The target was bacterial 6-carboxy-5,6,7,8-tetrahydropterin synthase.

Target sequence: MYKLNVTDSFSAAHRLCGYEGACKNLHGHNWKVRIAITCSQLDEIGMALDYGIIKKALAEVLESLDHQYLNDLEALNGMNPTSENLARHIFMELSKQITKPGCKVAEVEIFESERSSVVYTND

Starting minibinder sequence: QDLWEKFQDLLEKYKNASDKEQDKAVEDFVRNELLADPDYEGEEEAKILIVVFKKLLRKAKNQ

The predicted pose of the binder on its target:
Amino acid sequence: MYKLNVTDSFSAAHRLCGYEGACKNLHGHNWKVRIAITCSQLDEIGMALDYGIIKKALAEVLESLDHQYLNDLEALNGMNPTSENLARHIFMELSKQITKPGCKVAEVEIFESERSSVVYTND
Amino acid sequence: QDLWEKFQDLLEKYKNASDKEQDKAVEDFVRNELLADPDYEGEEEAKILIVVFKKLLRKAKNQ
Repeated sequence: MYKLNVTDSFSAAHRLCGYEGACKNLHGHNWKVRIAITCSQLDEIGMALDYGIIKKALAEVLESLDHQYLNDLEALNGMNPTSENLARHIFMELSKQITKPGCKVAEVEIFESERSSVVYTND
Repeated sequence: QDLWEKFQDLLEKYKNASDKEQDKAVEDFVRNELLADPDYEGEEEAKILIVVFKKLLRKAKNQ
């Protein structure tokens, strides 16, 4: 089993609302995103999956979030744009694009800061 | 009126303005609205929001 890691980032505006409807004002935030693809096999030249394919797929998913107001983004369907919800959303969207047999999206990690991150996995 | 609604008003007012006028309008808006909030966590979040709002305003110009 091979695990291929790619990192990218996006910036967006969001507002987080807590219990009782209390909402903070809008924040701009930079999210660093690491993803992991697991592949069970190599091809005839010893490659699991081209990193260019993975990078392009991730960039396309992040483009839909980049420089948006996430709270109004139709693709998020009213989800509170927490790092947890964003990680799951990116996981689901990226999984639609990684279609090579024997490869799957295994992890999406979103860094809220240098010192904290959340990982979504479908296990 | 919340901050996002105020920004929508700003967007409508400046969508056809020059790039320079748009940039200043967004910068002034974010600083005046966010720096006045004692719960806002700082200048870095405001800088990021300014960049995001500038791009949103540019997109409105092309519509």

All structures were modelled, and every outcome reflects a computed assessment of the interface rather than a measured affinity.

D37Q and F53I were introduced together into the starting design, the initial template, and predicted binding was essentially unchanged. Binder Asp37, in a loop, had hydrogen-bonded to target Asn25, and Phe53, in helix 3, had rested against target Leu26; both replacements only grazed these partners. Binder Phe7 gained contacts with target Leu26 and Tyr69, possibly offsetting the losses. The template was retained.

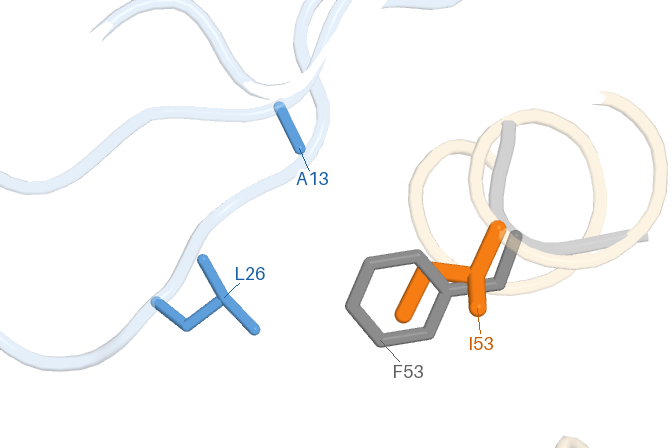
F53I near target Ala13 and Leu26, with the old side chain in gray, the new one in orange and target residues in blue. In every panel, a dashed line is a polar contact in that particular model; some don't hold up in repeat predictions, and the text doesn't count them.

The variant carrying D2N and D37N scored far above the template. Two binder loop carboxylates became neutral amides, giving up the salt bridge from Asp2 to target Arg15 and the hydrogen bond from Asp37 to target Asn25. New hydrogen bonds appeared elsewhere, from binder Tyr40 to the target Leu26 backbone and from binder Glu45 to target His27. The gain may have reflected this resettling, although the pair could not show which substitution was responsible. This variant became the template.

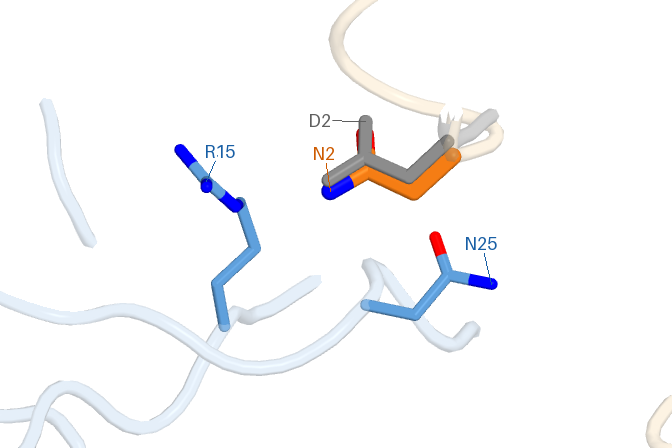
D2N near target Arg15 and Asn25, with the old binder laid onto the new pose.

N2H with L3S came out behind in the prediction. Binder His2 hydrogen-bonded to target Arg15, and Ser3 in helix 1 lay against target Leu26, where the previous residues had made only marginal contact. However, binder Trp4 left target Arg15, and binder Glu45 lost its bond to target His27. These losses may have outweighed the local gains, and neither substitution was kept.

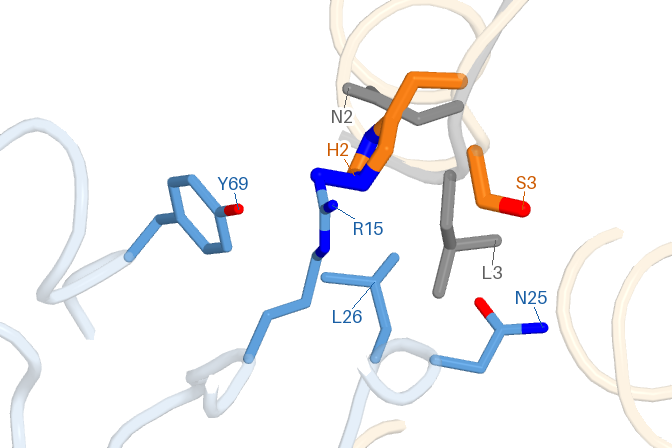
N2H and L3S near target Arg15, Asn25, Leu26 and Tyr69, with the old binder laid onto the new pose.

I48Q was predicted to be severely damaging. In the template, Ile48 of binder helix 3 covered target strand residues Ser11, Ala12, Gly28 and His29. With glutamine, the binder could not be placed reliably, so no new contacts could be assigned. A branched hydrocarbon probably suited this patch of mostly small residues better than a flexible amide, which is costly to bury without hydrogen-bond partners. Ile48 was retained.

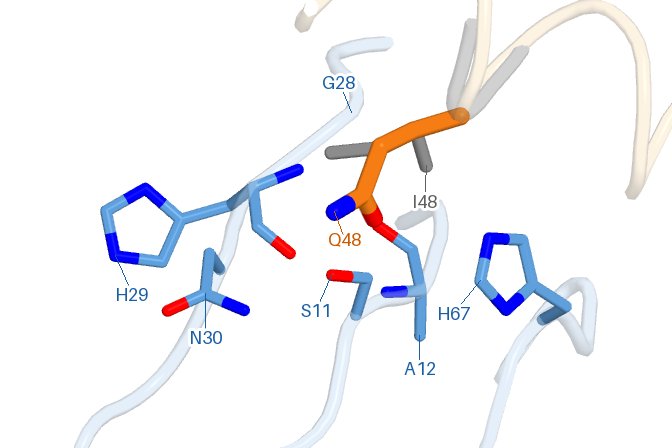
I48Q laid onto the earlier design's pose, near target Ser11, Ala12, Gly28, His29, Asn30 and His67.

Combining L49M and F53I in helix 3 left the variant level with the template by the score. Binder Met49 preserved the contacts of leucine with target Leu26 and Gly28 and also reached target His27, while Ile53 lacked the steady contact that phenylalanine had made with Leu26. Binder Phe7 again moved against target Leu26, suggesting that several nonpolar side chains could cover it. The pair was not adopted.

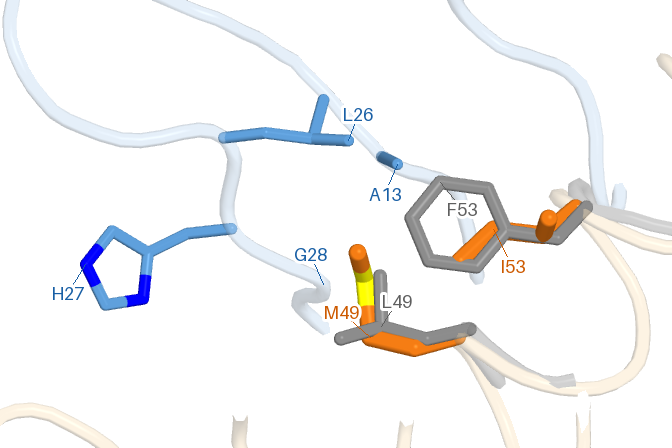
L49M and F53I near target Ala13, Leu26, His27 and Gly28.

Y40R was predicted to be tolerated. The binder's loop tyrosine had hydrogen-bonded to the target Leu26 backbone and leaned on target His27, whereas arginine made no persistent contact. Those interactions therefore seemed dispensable in this template, which was left unchanged.

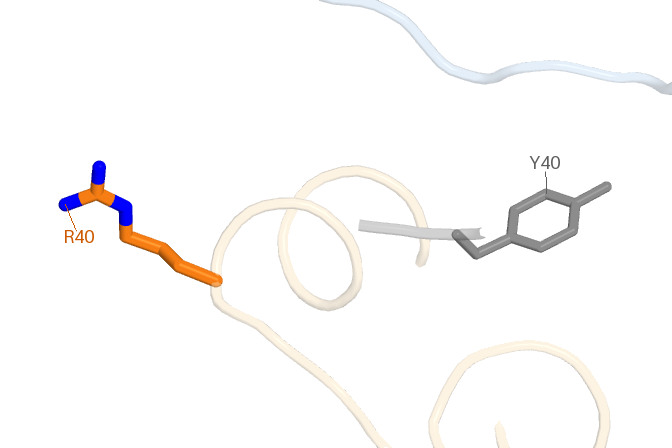
Y40R, with the old binder laid onto the new pose and no target residue close enough to be drawn.

With L49I, predicted binding was improved. Binder Leu49 had touched target Leu26 and Gly28, whereas isoleucine touched only Leu26, so added contact did not explain the gain. Moving the branch closer to the backbone preserved size and hydrophobicity and may have given a better fit. L49I was carried into the template.

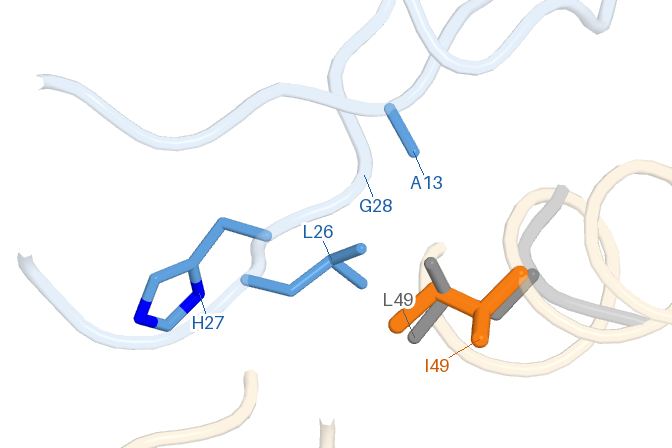
L49I near target Ala13, Leu26, His27 and Gly28.

The V51K and K55V variant was inferior by the score. Both binder positions faced target His67 from helix 3. Lys51 maintained the contact made by valine, but Val55 scarcely reached the histidine and could not reproduce the hydrogen bond from Lys55 to its backbone. Loss of that long, hydrogen-donating side chain was a plausible cause, although it was not tested alone. The template stood.

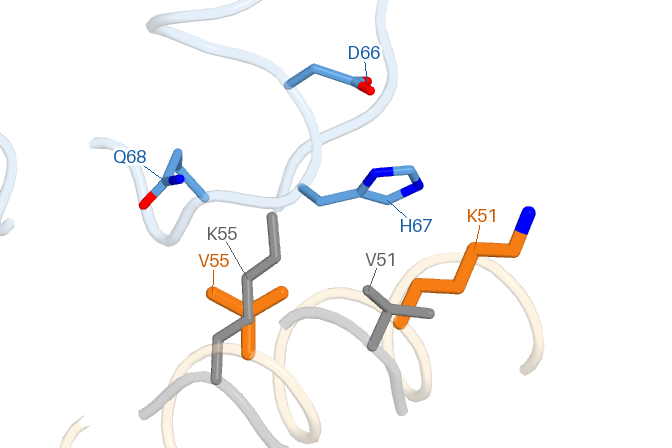
V51K and K55V near target Asp66, His67 and Gln68.

N37D, which restored the starting residue, scored far below the template. Binder Asn37 had no steady target contact and aspartate only brushed target Asn25, so the contacts offered little explanation. The result suggested that D37N had contributed to the earlier gain, perhaps through loop conformation or electrostatics. Removing the charge might not have been sufficient, since glutamine had brought no benefit when paired with F53I. Asn37 was kept.

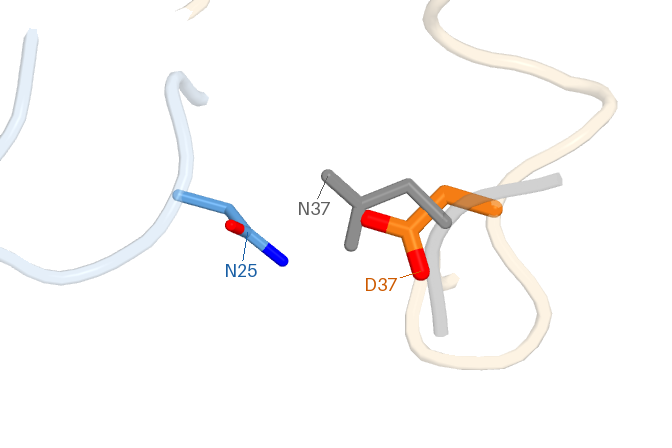
N37D near target Asn25, with the old binder laid onto the new pose.

D39E made no appreciable difference to predicted binding. Aspartate in this binder loop had only skimmed target His27, while glutamate, one methylene longer, lay against both Asn25 and His27 of the target and hydrogen-bonded to each. The cost of desolvating and ordering a charged side chain may have cancelled the benefit. The template remained as it was.

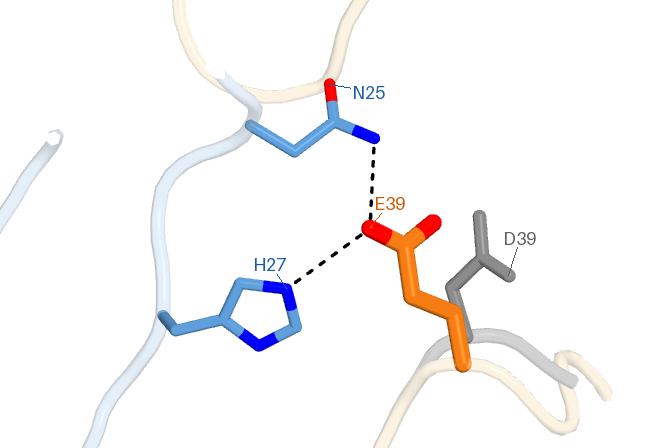
D39E near target Asn25 and His27.

When N2H was paired with E45L, predicted binding was sharply reduced. Binder His2 contacted target Asn25 as asparagine had. In binder helix 3, Leu45 still touched target Gly28 but lacked the hydrogen bonds that glutamate had made to target His27 and the Gly28 backbone. Binder Leu3 and Tyr40 also lost their bonds to target Asn25. Disruption of this polar network was the likely cause, and the variant was set aside.

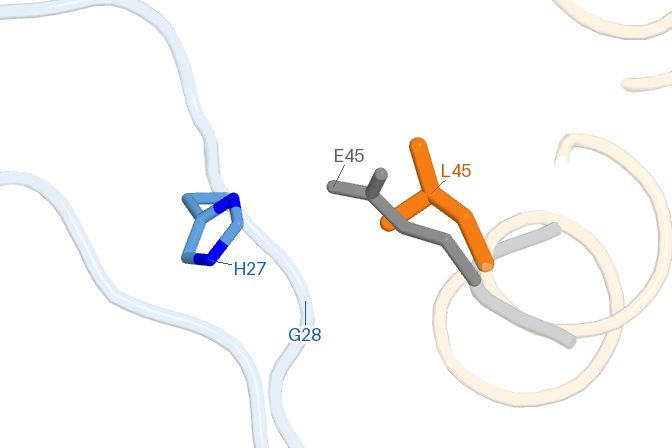
E45L near target His27 and Gly28.

L3N together with V51Y came out far behind in the prediction. Binder Asn3 preserved the main-chain hydrogen bond to target Asn25 and added one to the target Leu26 backbone, while Tyr51 replaced valine against target His67. Meanwhile, bonds from binder Tyr40 to target Asn25 and from binder Lys55 to the target His67 backbone disappeared. The bulky ring may have displaced Lys55, but the two effects were not separated. Neither substitution was retained.

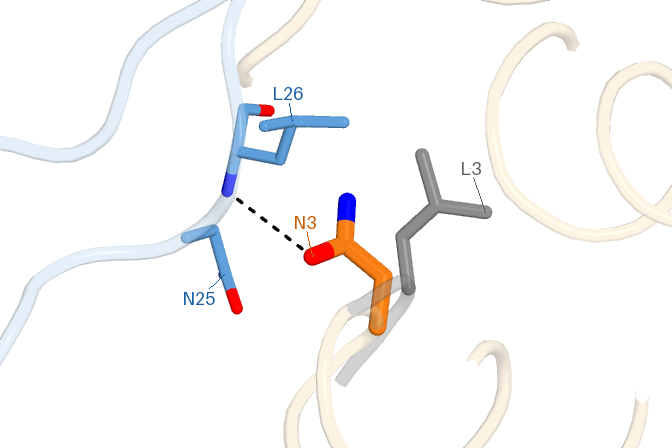
L3N near target Asn25 and Leu26.

The E45I and L56M variant was markedly inferior by the score. Binder Met56 took over the contact of leucine with target Tyr69. Ile45 stayed beside target Gly28 without either of glutamate's hydrogen bonds, and binder Ile48 lost contact with that glycine. As with leucine, a hydrocarbon at position 45 probably left the target's polar groups unsatisfied. The template was unchanged.

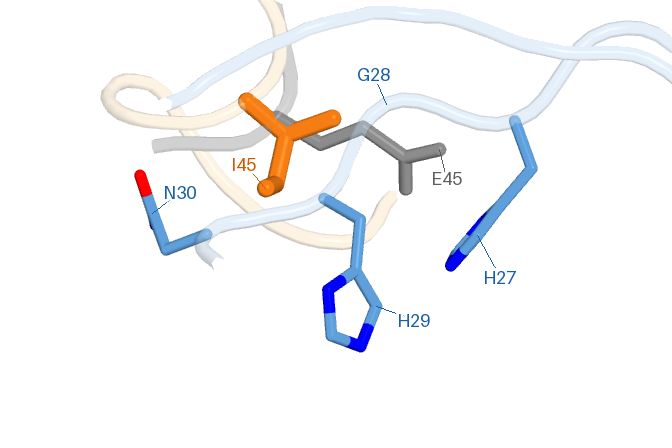
E45I near target His27, Gly28, His29 and Asn30.

L3H combined with E45Q scored below the template. The pose shifted, and binder His3 lay against target Leu26 in place of the earlier main-chain bond to target Asn25. Binder Gln45 touched target His27 without hydrogen-bonding to it and bonded to Gly28 through the two backbones. Binder Trp4 also left target Arg15 and Leu26. The amide seemed an incomplete substitute for the carboxylate, although His3 could also have driven the shift. The pair was not kept.

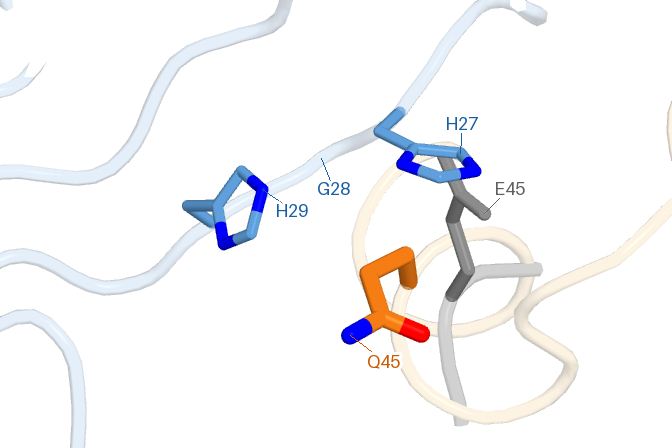
E45Q near target His27, Gly28 and His29, with the old binder laid onto the new pose.

Y40F with E45L was predicted to be strongly damaging. Binder Tyr40 had bonded to target Asn25 and the Leu26 backbone and rested on His27; phenylalanine, lacking the hydroxyl, had no stable contact. Leu45 again forfeited both glutamate hydrogen bonds, and binder Ile48 withdrew from target Gly28 and His29. Removing two polar anchors from one target segment probably loosened the neighbouring packing. Both template residues were retained.

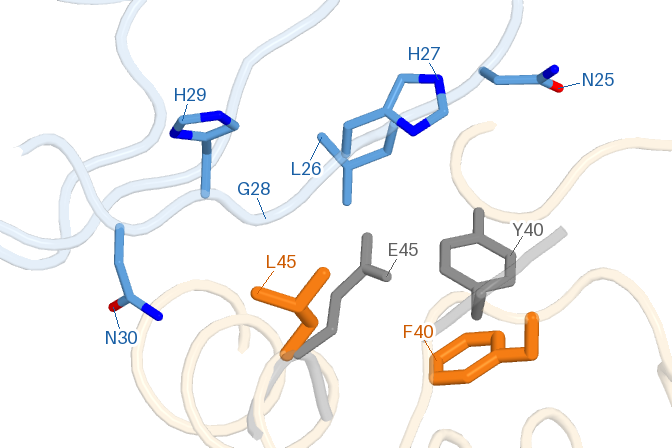
Y40F and E45L near target Asn25, Leu26, His27, Gly28, His29 and Asn30.

For E45N and V52I, predicted binding was greatly reduced. Binder Asn45 kept hydrogen bonds to target His27 and the Gly28 backbone, but the pose shifted. In binder helix 3, Ile52 retained valine's contacts with target Ala13 and His67, gained Ala12, and lost Gln68 and Tyr69. Either the shorter reach of asparagine or the extra bulk of isoleucine could have moved the helix; preserving the bonds alone was evidently insufficient. The template was kept.

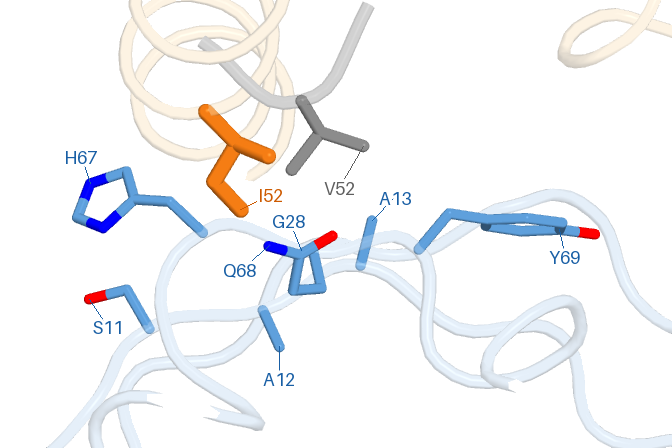
V52I near target Ser11, Ala12, Ala13, Gly28, His67, Gln68 and Tyr69.

The variant with Y40R and I49V scored well below the template. Binder Arg40 again lost all of tyrosine's contacts, while the smaller Val49 still touched target Leu26. Because Y40R alone had been tolerated earlier, suspicion fell on reduced nonpolar bulk at position 49. However, Tyr40 also bonded to target Asn25 in this template and might have become more important. Neither substitution was adopted.

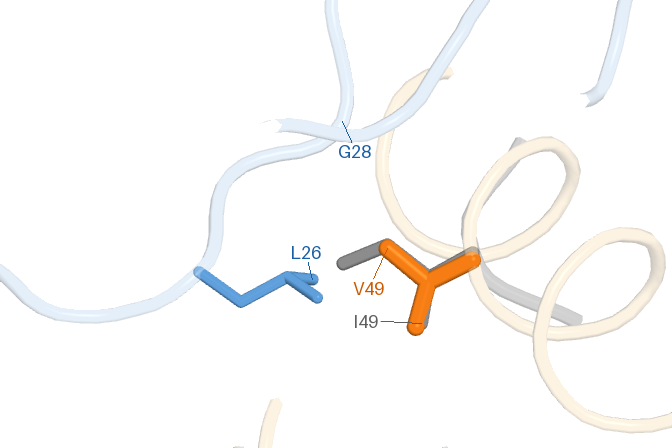
I49V near target Leu26 and Gly28.

L34T together with D39E came out ahead in the prediction. Binder Glu39 again hydrogen-bonded to target Asn25 and His27, where aspartate had made little contact. Position 34, in binder helix 2, had no steady target contact as either leucine or threonine. Since D39E alone had been neutral, L34T appeared to contribute indirectly, perhaps by repositioning the following loop, but whether it would help alone was unknown. Both substitutions entered the template.

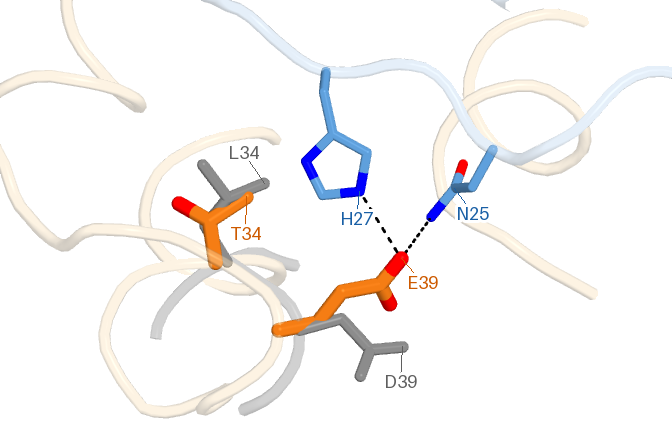
L34T and D39E, shown with target Asn25 and His27.

F53L and L57A left predicted binding about the same. Binder Leu53 maintained the contact of phenylalanine with target Leu26, and position 57 had no consistent target contact before or after truncation. Binder Ile49 moved from target Leu26 to His27 as binder Leu3 came against Leu26, again suggesting interchangeable nonpolar coverage. The template was retained.

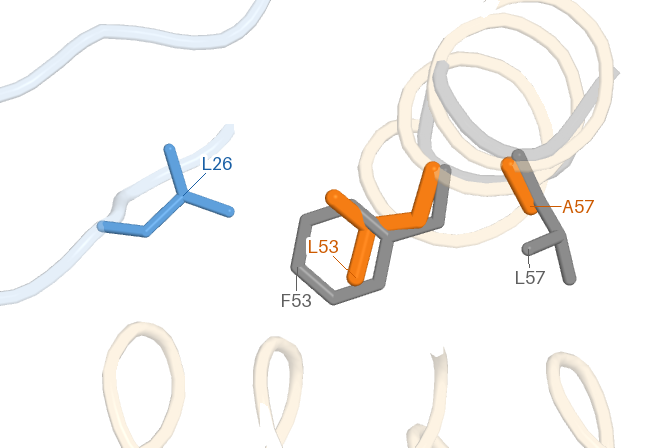
F53L and L57A, shown with target Leu26.

The best design overall carried D2N, L34T, D37N, D39E and L49I. It scored far above the starting design, and its interface was predicted with confidence.

Final sequence: QNLWEKFQDLLEKYKNASDKEQDKAVEDFVRNETLANPEYEGEEEAKIIIVVFKKLLRKAKNQ

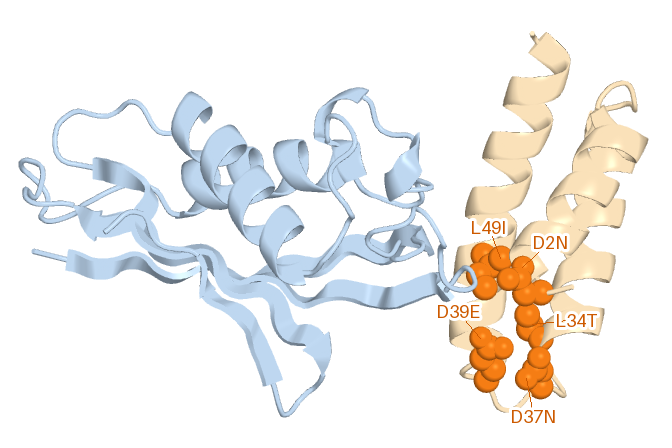
The whole final complex, with the target in pale blue, the binder in pale orange and side chains differing from the start as orange spheres.

Taken together, the predictions favored a largely nonpolar face on binder helix 3, bordered by hydrogen-bonding groups. Binder Ile48 covered target Ser11, Ala12, Gly28 and His29, and binder Val52 met target Ala13 and the His67 to Tyr69 loop, flanked by binder Val51 and Leu56. Target Leu26 was best served by isoleucine at binder position 49, alongside binder Trp4 and a more permissive hydrophobic residue at position 53. On the polar side, the predictions favored binder Glu45 bonding to target His27 and the Gly28 backbone, and binder Lys55 reaching the target His67 backbone. Binder Tyr40 and Glu39 added bonds along target Asn25 to His27, though Tyr40 was replaceable in one template and Glu39 accompanied a gain only with Thr34. Asparagine was preferred to aspartate at binder position 37 despite making little contact.

The clearest substitutions to avoid, each predicted to be very damaging on its own, were I48Q and N37D. Every variant that replaced binder Glu45 also scored lower, as did those altering Leu3, Val51, Val52 or Lys55, although each carried a second substitution. Additional hydrogen bonds did not by themselves improve predicted binding, particularly when established contacts were lost around them.